The binder covers a patch on a bacterial response regulator, formed by one face of a helix, the loop leading into it, and a neighbouring loop that runs into another helix. The structures here are computer models, and every effect on binding is a prediction from them rather than a measurement.

Target sequence: MRKSKQRTVLVVDDEEFIGSILKRMLESVGHSVVVCSSSVEALAVSRTVEPELVISDFNLPGYQDGVDLCLAIRQAANRNVPAIIISGQTNNARKSQQNGFAFLGKPLKKMQLLNLVDNCLNYSAPVG

Starting binder: MSLKEIIKERLEERRKRKKYSSDDQEWADFYDDFIDILEKYVVKLKGNEMSKEDAVSDVEKYIKELYPEFGEDFLDFAKDIFEEFEN

On the target, the helix presents the nonpolar F17, I18, I21, L22 and M25, with E15 and E16 at its start and R24 further along. The neighbouring stretch contributes K106, P107, L108, K109 and K110. All substitutions are in the binder, and each mutant is built on and compared with the incumbent, the best design up to that point.

## Mutant 1

On the matter of K46->Q, predicted binding is essentially unaffected. The substitution removes a positive charge from binder helix 2, but neither version settles reliably on the target, so there are no contacts to compare. The starting binder remains the incumbent.

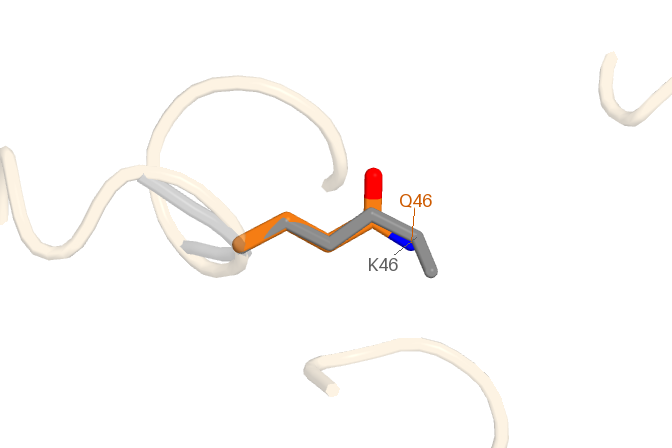
K46->Q, with the old binder laid onto the new pose and no target residue near enough to draw; in close-ups the old side chain is gray, the new one orange and target residues blue. Here and below, any dashes link polar atoms that lie close in one sampled model; some don't hold up in repeat predictions, and the text doesn't count them.

## Mutant 2

Incorporating D36->M, I37->M and L66->M is predicted to boost affinity. The binder now takes up a defined position. From helix 2, M36 lies against target R24 and M37 against target F17, while M66 in helix 3 reaches target I18 and L108. Flexible, nonpolar methionines plausibly mould to this patch, though no substitution can be credited individually. All three are carried forward.

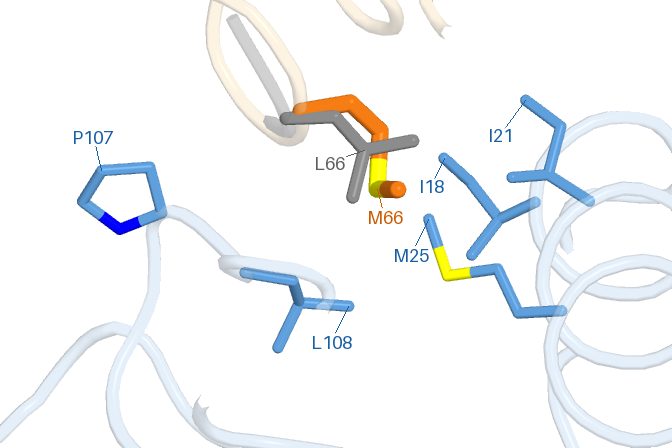
L66->M beside target I18, I21, M25, P107 and L108.

## Mutant 3

The thing to know about E65->I is that it weakens the modelled interaction. In the incumbent, E65 in helix 3 rests against target K106, forms a salt bridge with it, and makes a backbone-to-backbone hydrogen bond with target L108. With isoleucine, the binder's placement becomes uncertain. The interface may depend on that charge pair at this stage, and E65 stays.

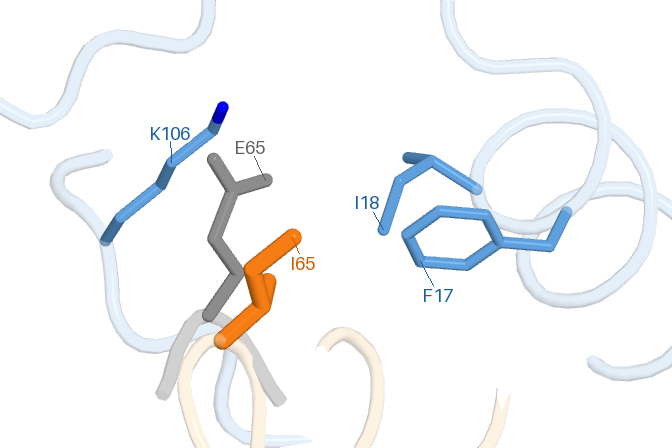
E65->I beside target F17, I18 and K106.

## Mutant 4

The combined K40->Y, K44->G and E69->R change hurts predicted binding severely. Binder K40 and K44 in helix 2 form salt bridges with target E16, and binder E69 in helix 4 pairs with target K109. The mutant removes those charge pairs and has no dependable docking position. Arginine may also repel target K109, and glycine may loosen the helix, but the effects cannot be separated. The incumbent stands.

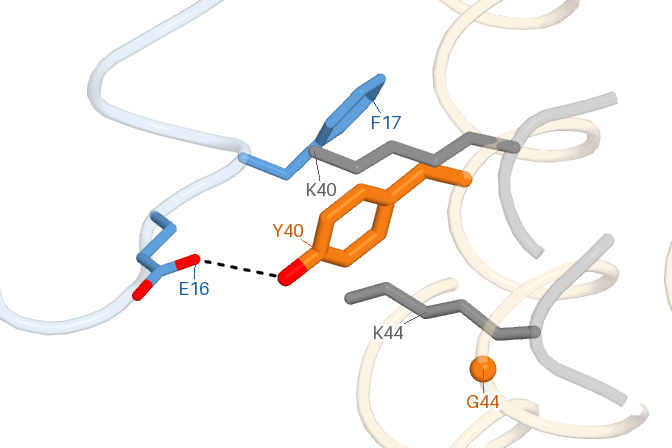
K40->Y and K44->G beside target E16 and F17.

## Mutant 5

For the binder carrying F34->L, the computed association with the target is favored over the incumbent's. Neither side chain at this helix 2 position touches the target consistently, so the contacts do not explain the gain. The smaller residue may alter the binder's internal packing. L34 is kept.

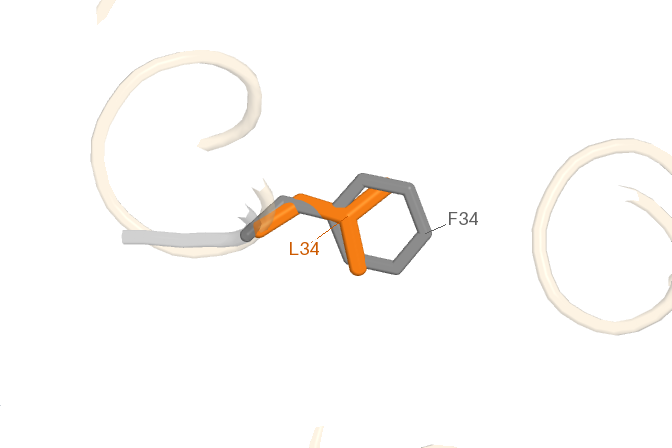
F34->L, with no target residue near enough to draw.

## Mutant 6

Together, S22->I, Y62->V and G71->L appear to improve modelled binding. Binder positions 22, in a loop, and 71, in helix 4, make no lasting contact before or after. In helix 3, Y62 lies across target F17, I18 and I21, whereas V62 touches target E15.

The interface rearranges as binder K40 and Y41 come against target F17. Binder M36 leaves target R24, and salt bridges are lost from binder E26 to target K109 and from binder K61 to target E15. Removing the bulky ring may let helix 2 fit around the target's F17, though that substitution is not tested alone. This mutant becomes the incumbent.

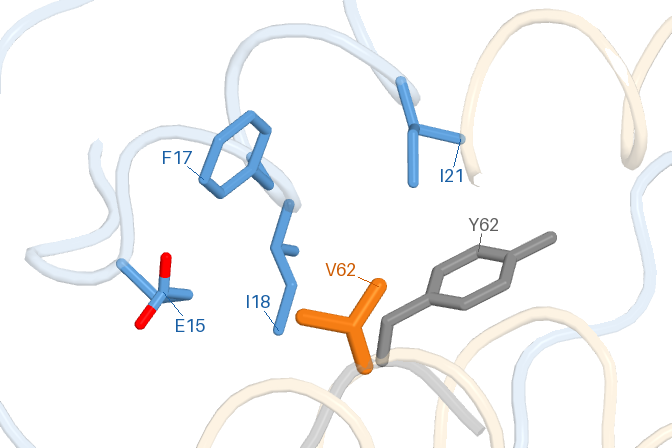
Y62->V beside target E15, F17, I18 and I21.

## Mutant 7

On the matter of K40->V, predicted binding barely changes. Binder K40 touches target E16 and F17 and forms a salt bridge with the former, while valine keeps only the contact with the ring. The salt bridge therefore seems dispensable here, with nonpolar contact perhaps sufficient. The incumbent retains K40.

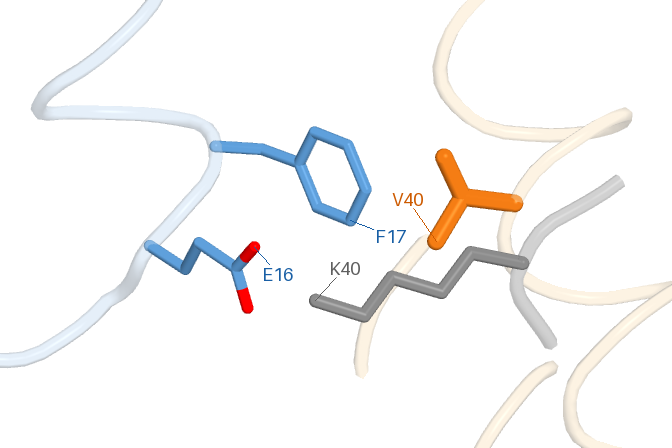
K40->V beside target E16 and F17.

## Mutant 8

Incorporating M66->L is expected to reduce affinity. Binder M66 spreads across target I18, I21, L22, M25 and L108, but leucine reaches only I21 and L108 of that group. Binder V62 also leaves target E15, although binder E26 regains its salt bridge with target K109. Both side chains are nonpolar, so shape is the likely issue: the longer, unbranched methionine fills this site more fully. M66 stays.

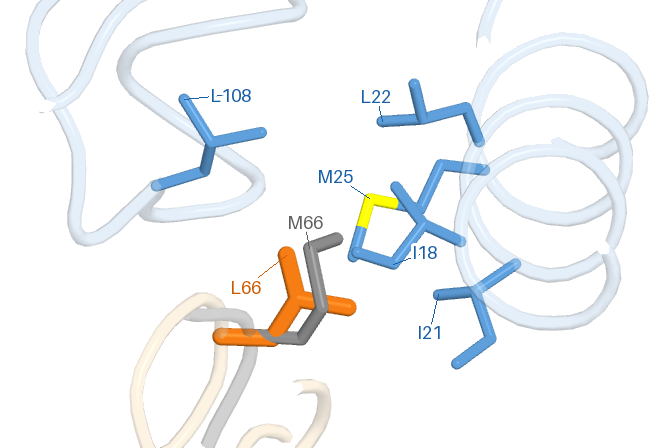
M66->L beside target I18, I21, L22, M25 and L108.

## Mutant 9

The thing to know about D58->E, V62->I and E65->V is that together they weaken the predicted interaction. All lie in binder helix 3. E58, like the aspartate before it, puts a negative charge near target E15, and position 62 shifts its contact from target E15 to F17. V65 gives up the salt bridge with target K106, but keeps the other contacts and adds packing against target L108. Binder K61 gains a salt bridge with target E15. These trades point to no clear culprit, and none of the substitutions is kept.

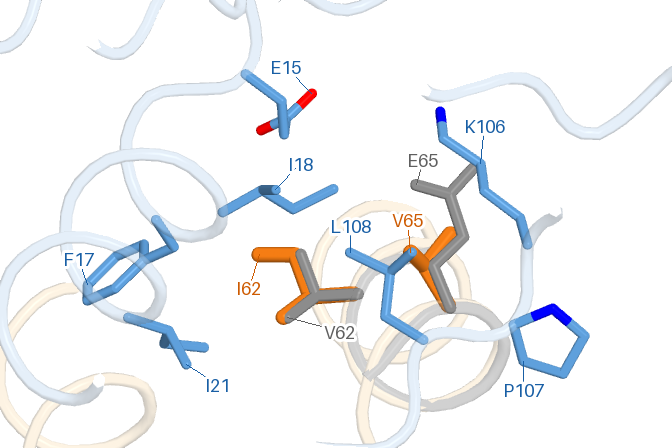
E65->V and V62->I beside target E15, F17, I18, I21, K106, P107 and L108.

## Mutant 10

The D33->F, M37->F and E65->H change does great harm to computed binding. In the incumbent, D33 in helix 2 touches target I21 and pairs with target R24, M37 meets target F17, and E65 pairs with target K106. The mutant cannot be placed with any certainty. Losing the acids while adding rigid rings may spoil both charge pairing and fit. The incumbent is unchanged.

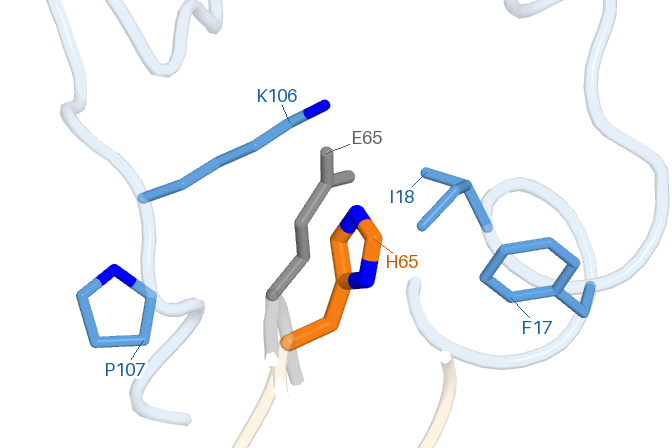
E65->H beside target F17, I18, K106 and P107.

## Mutant 11

For the binder carrying D29->N, K40->E and M66->L, the predicted association is disfavored relative to the incumbent. In helix 2, D29 forms a salt bridge with target K110, which neutral N29 only grazes. E40 still touches target F17 but sets a like charge beside target E16. L66 again covers less of the nonpolar patch. Since M66->L is detrimental alone, the cost of the charge changes is unclear. The mutant is dropped.

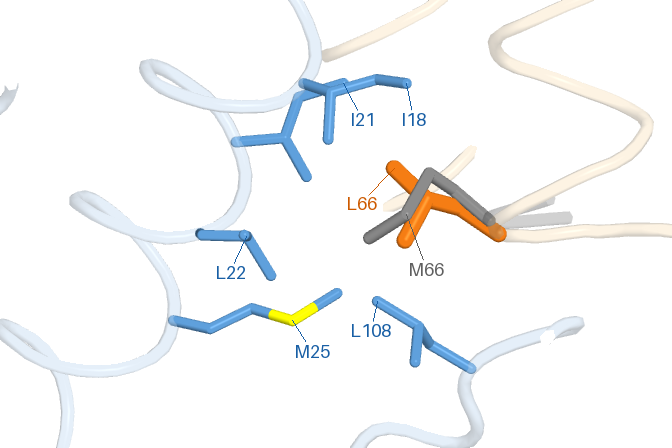
M66->L beside target I18, I21, L22, M25 and L108.

## Mutant 12

Together, D29->R, D58->Q and K61->F appear to impair modelled binding greatly. Before the change, binder D29 pairs with target K110, D58 sits near target E15, and K61 brushes target E15 and I18. Afterwards no reliable arrangement emerges. Arginine facing a target lysine is a plausible cause, outweighing any relief from neutralizing position 58, but it is not isolated. The incumbent stands.

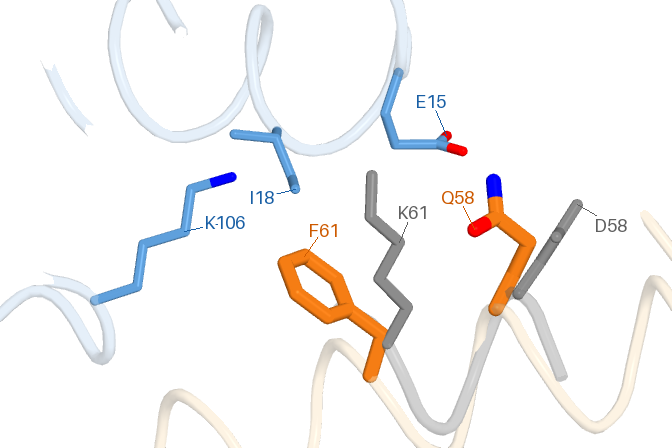
K61->F and D58->Q beside target E15, I18 and K106, with the mutant laid onto the earlier design's pose.

## Mutant 13

On the matter of D33->K with K40->E, predicted binding suffers badly. Binder D33 pairs with target R24 and binder K40 with target E16, so each reversal would turn attraction into repulsion. The mutant loses its defined placement. Mutant 11 still docks with E40, which suggests that K33 contributes to the failure. Neither substitution is kept.

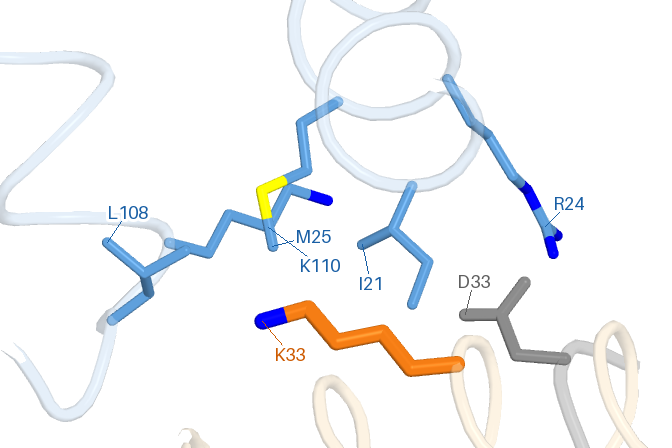
D33->K beside target I21, R24, M25, L108 and K110.

## Mutant 14

Incorporating D33->W, M37->I and D58->G is predicted to lower affinity. Binder W33 still touches target I21 but cannot form the salt bridge with target R24, which pairs with binder D32 instead. I37 keeps the contact with target F17, G58 removes the like charge near target E15, and binder V62 gains target I18. The replacement salt bridge may be a poorer one, or glycine may destabilize helix 3. The mutant is set aside.

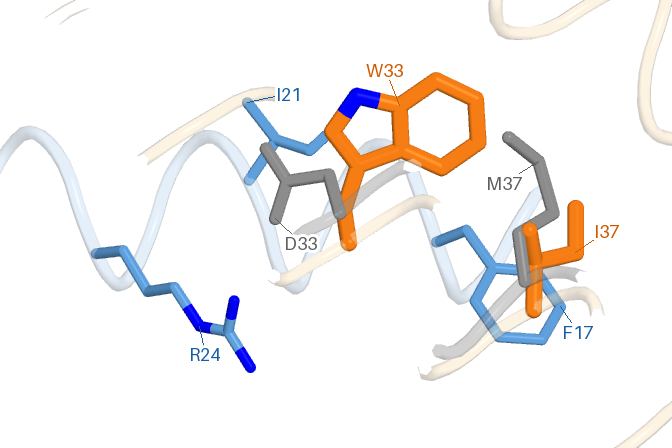
D33->W and M37->I beside target F17, I21 and R24.

## Mutant 15

The thing to know about G47->N with E65->V is that it leaves the computed interaction about where it was. Position 47, in binder helix 2, has no persistent contact either way. V65 loses the salt bridge with target K106 but lies against target I18, K106 and L108 and preserves the backbone hydrogen bond. Binder V62 also picks up target F17. Added nonpolar contact may offset the lost charge pair. The incumbent stays.

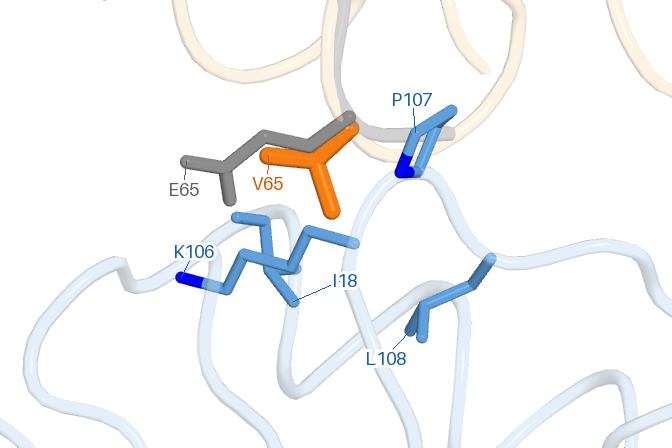
E65->V beside target I18, K106, P107 and L108.

## Mutant 16

The D32->I and E65->I change helps predicted binding. In helix 2, D32 has no regular partner and I32 only skims target R24. I65 trades the salt bridge with target K106 for packing against target L108, while keeping the backbone hydrogen bond and touching target I18 and K106. Binder K61 now pairs with target E15, as binder D58 and V62 cease to contact it.

E65->I alone is unfavorable in mutant 3, so context seems to matter. The intervening substitutions, including Y62->V, may make isoleucine a better fit, or D32->I may supply the gain. Both enter the incumbent.

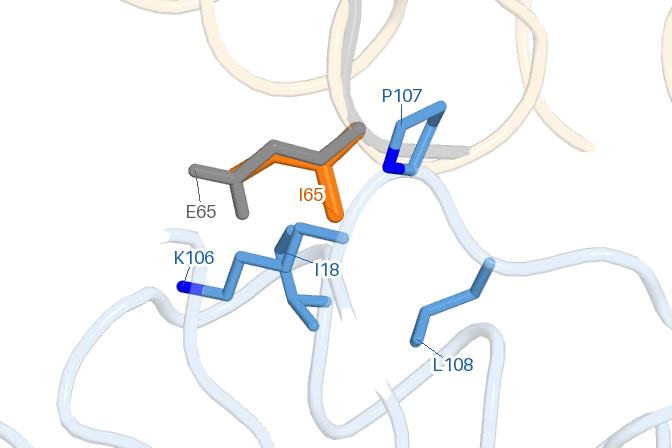
E65->I beside target I18, K106, P107 and L108.

## Mutant 17

For the binder carrying E39->K and V42->I, the modelled association is less favorable than the incumbent's. Neither helix 2 position engages the target consistently before or after. Binder D58 returns to the vicinity of target E15, which may add repulsion, but the contacts otherwise leave the loss unexplained. Neither substitution is retained.

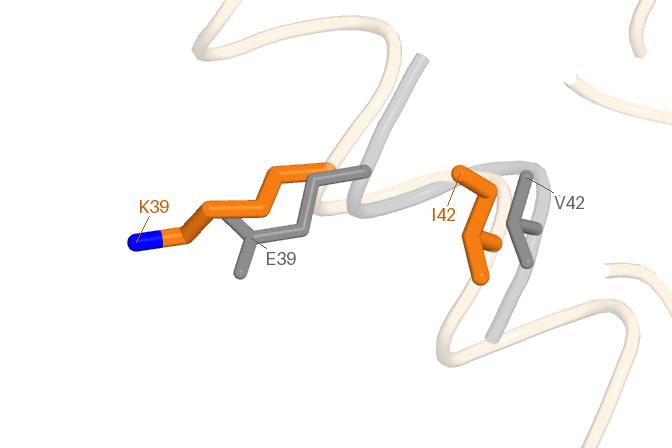
E39->K and V42->I, with no target residue near enough to draw.

## The final design

Mutant 16 is the best overall, with a confidently modelled interface and far better predicted binding than the starting binder. It carries S22->I, D32->I, F34->L, D36->M, I37->M, Y62->V, E65->I, L66->M and G71->L.

Final binder: MSLKEIIKERLEERRKRKKYSIDDQEWADFYIDLIMMLEKYVVKLKGNEMSKEDAVSDVEKVIKIMYPEFLEDFLDFAKDIFEEFEN

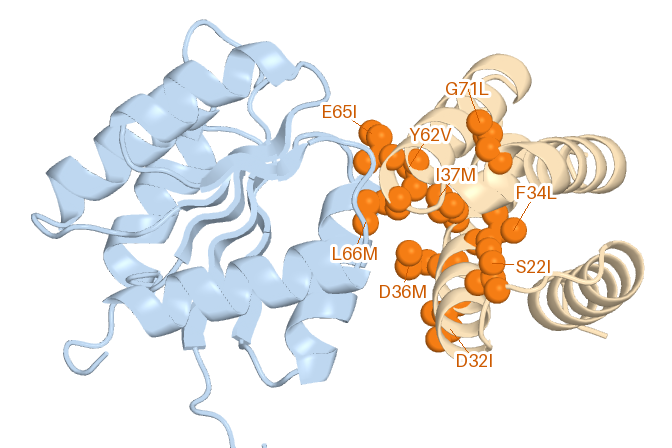
The whole final complex, with the target pale blue, the binder pale orange and side chains that differ from the start as orange spheres.

## What this target wants

The predictions favor a nonpolar core with matching charges around it. The clearest preference is for long, flexible methionine at binder position 66, against target I18, I21, M25 and L108. Binder M36, M37, Y41 and the aliphatic part of K40 gather around target F17. Binder I65 lies against target I18, K106 and L108 and hydrogen-bonds to the last through its backbone, although isoleucine is favored there only in the later context. Binder P68 meets target P107, and the best designs have a small valine at binder position 62.

Around this core, the models favor acids facing the target's bases: binder D29 with target R24 and K110, D33 with target R24, and E69 with target K109. Binder Y67 also hydrogen-bonds to target R24. Binder K61 and K40 pair with target E15 and E16 respectively, though valine serves about as well at 40.

The predictions argue against leucine at binder position 66. They also disfavor charge reversals at 29, 33, 40 and 69, aromatic rings at 33 and histidine at 65, although these are tested only alongside other substitutions.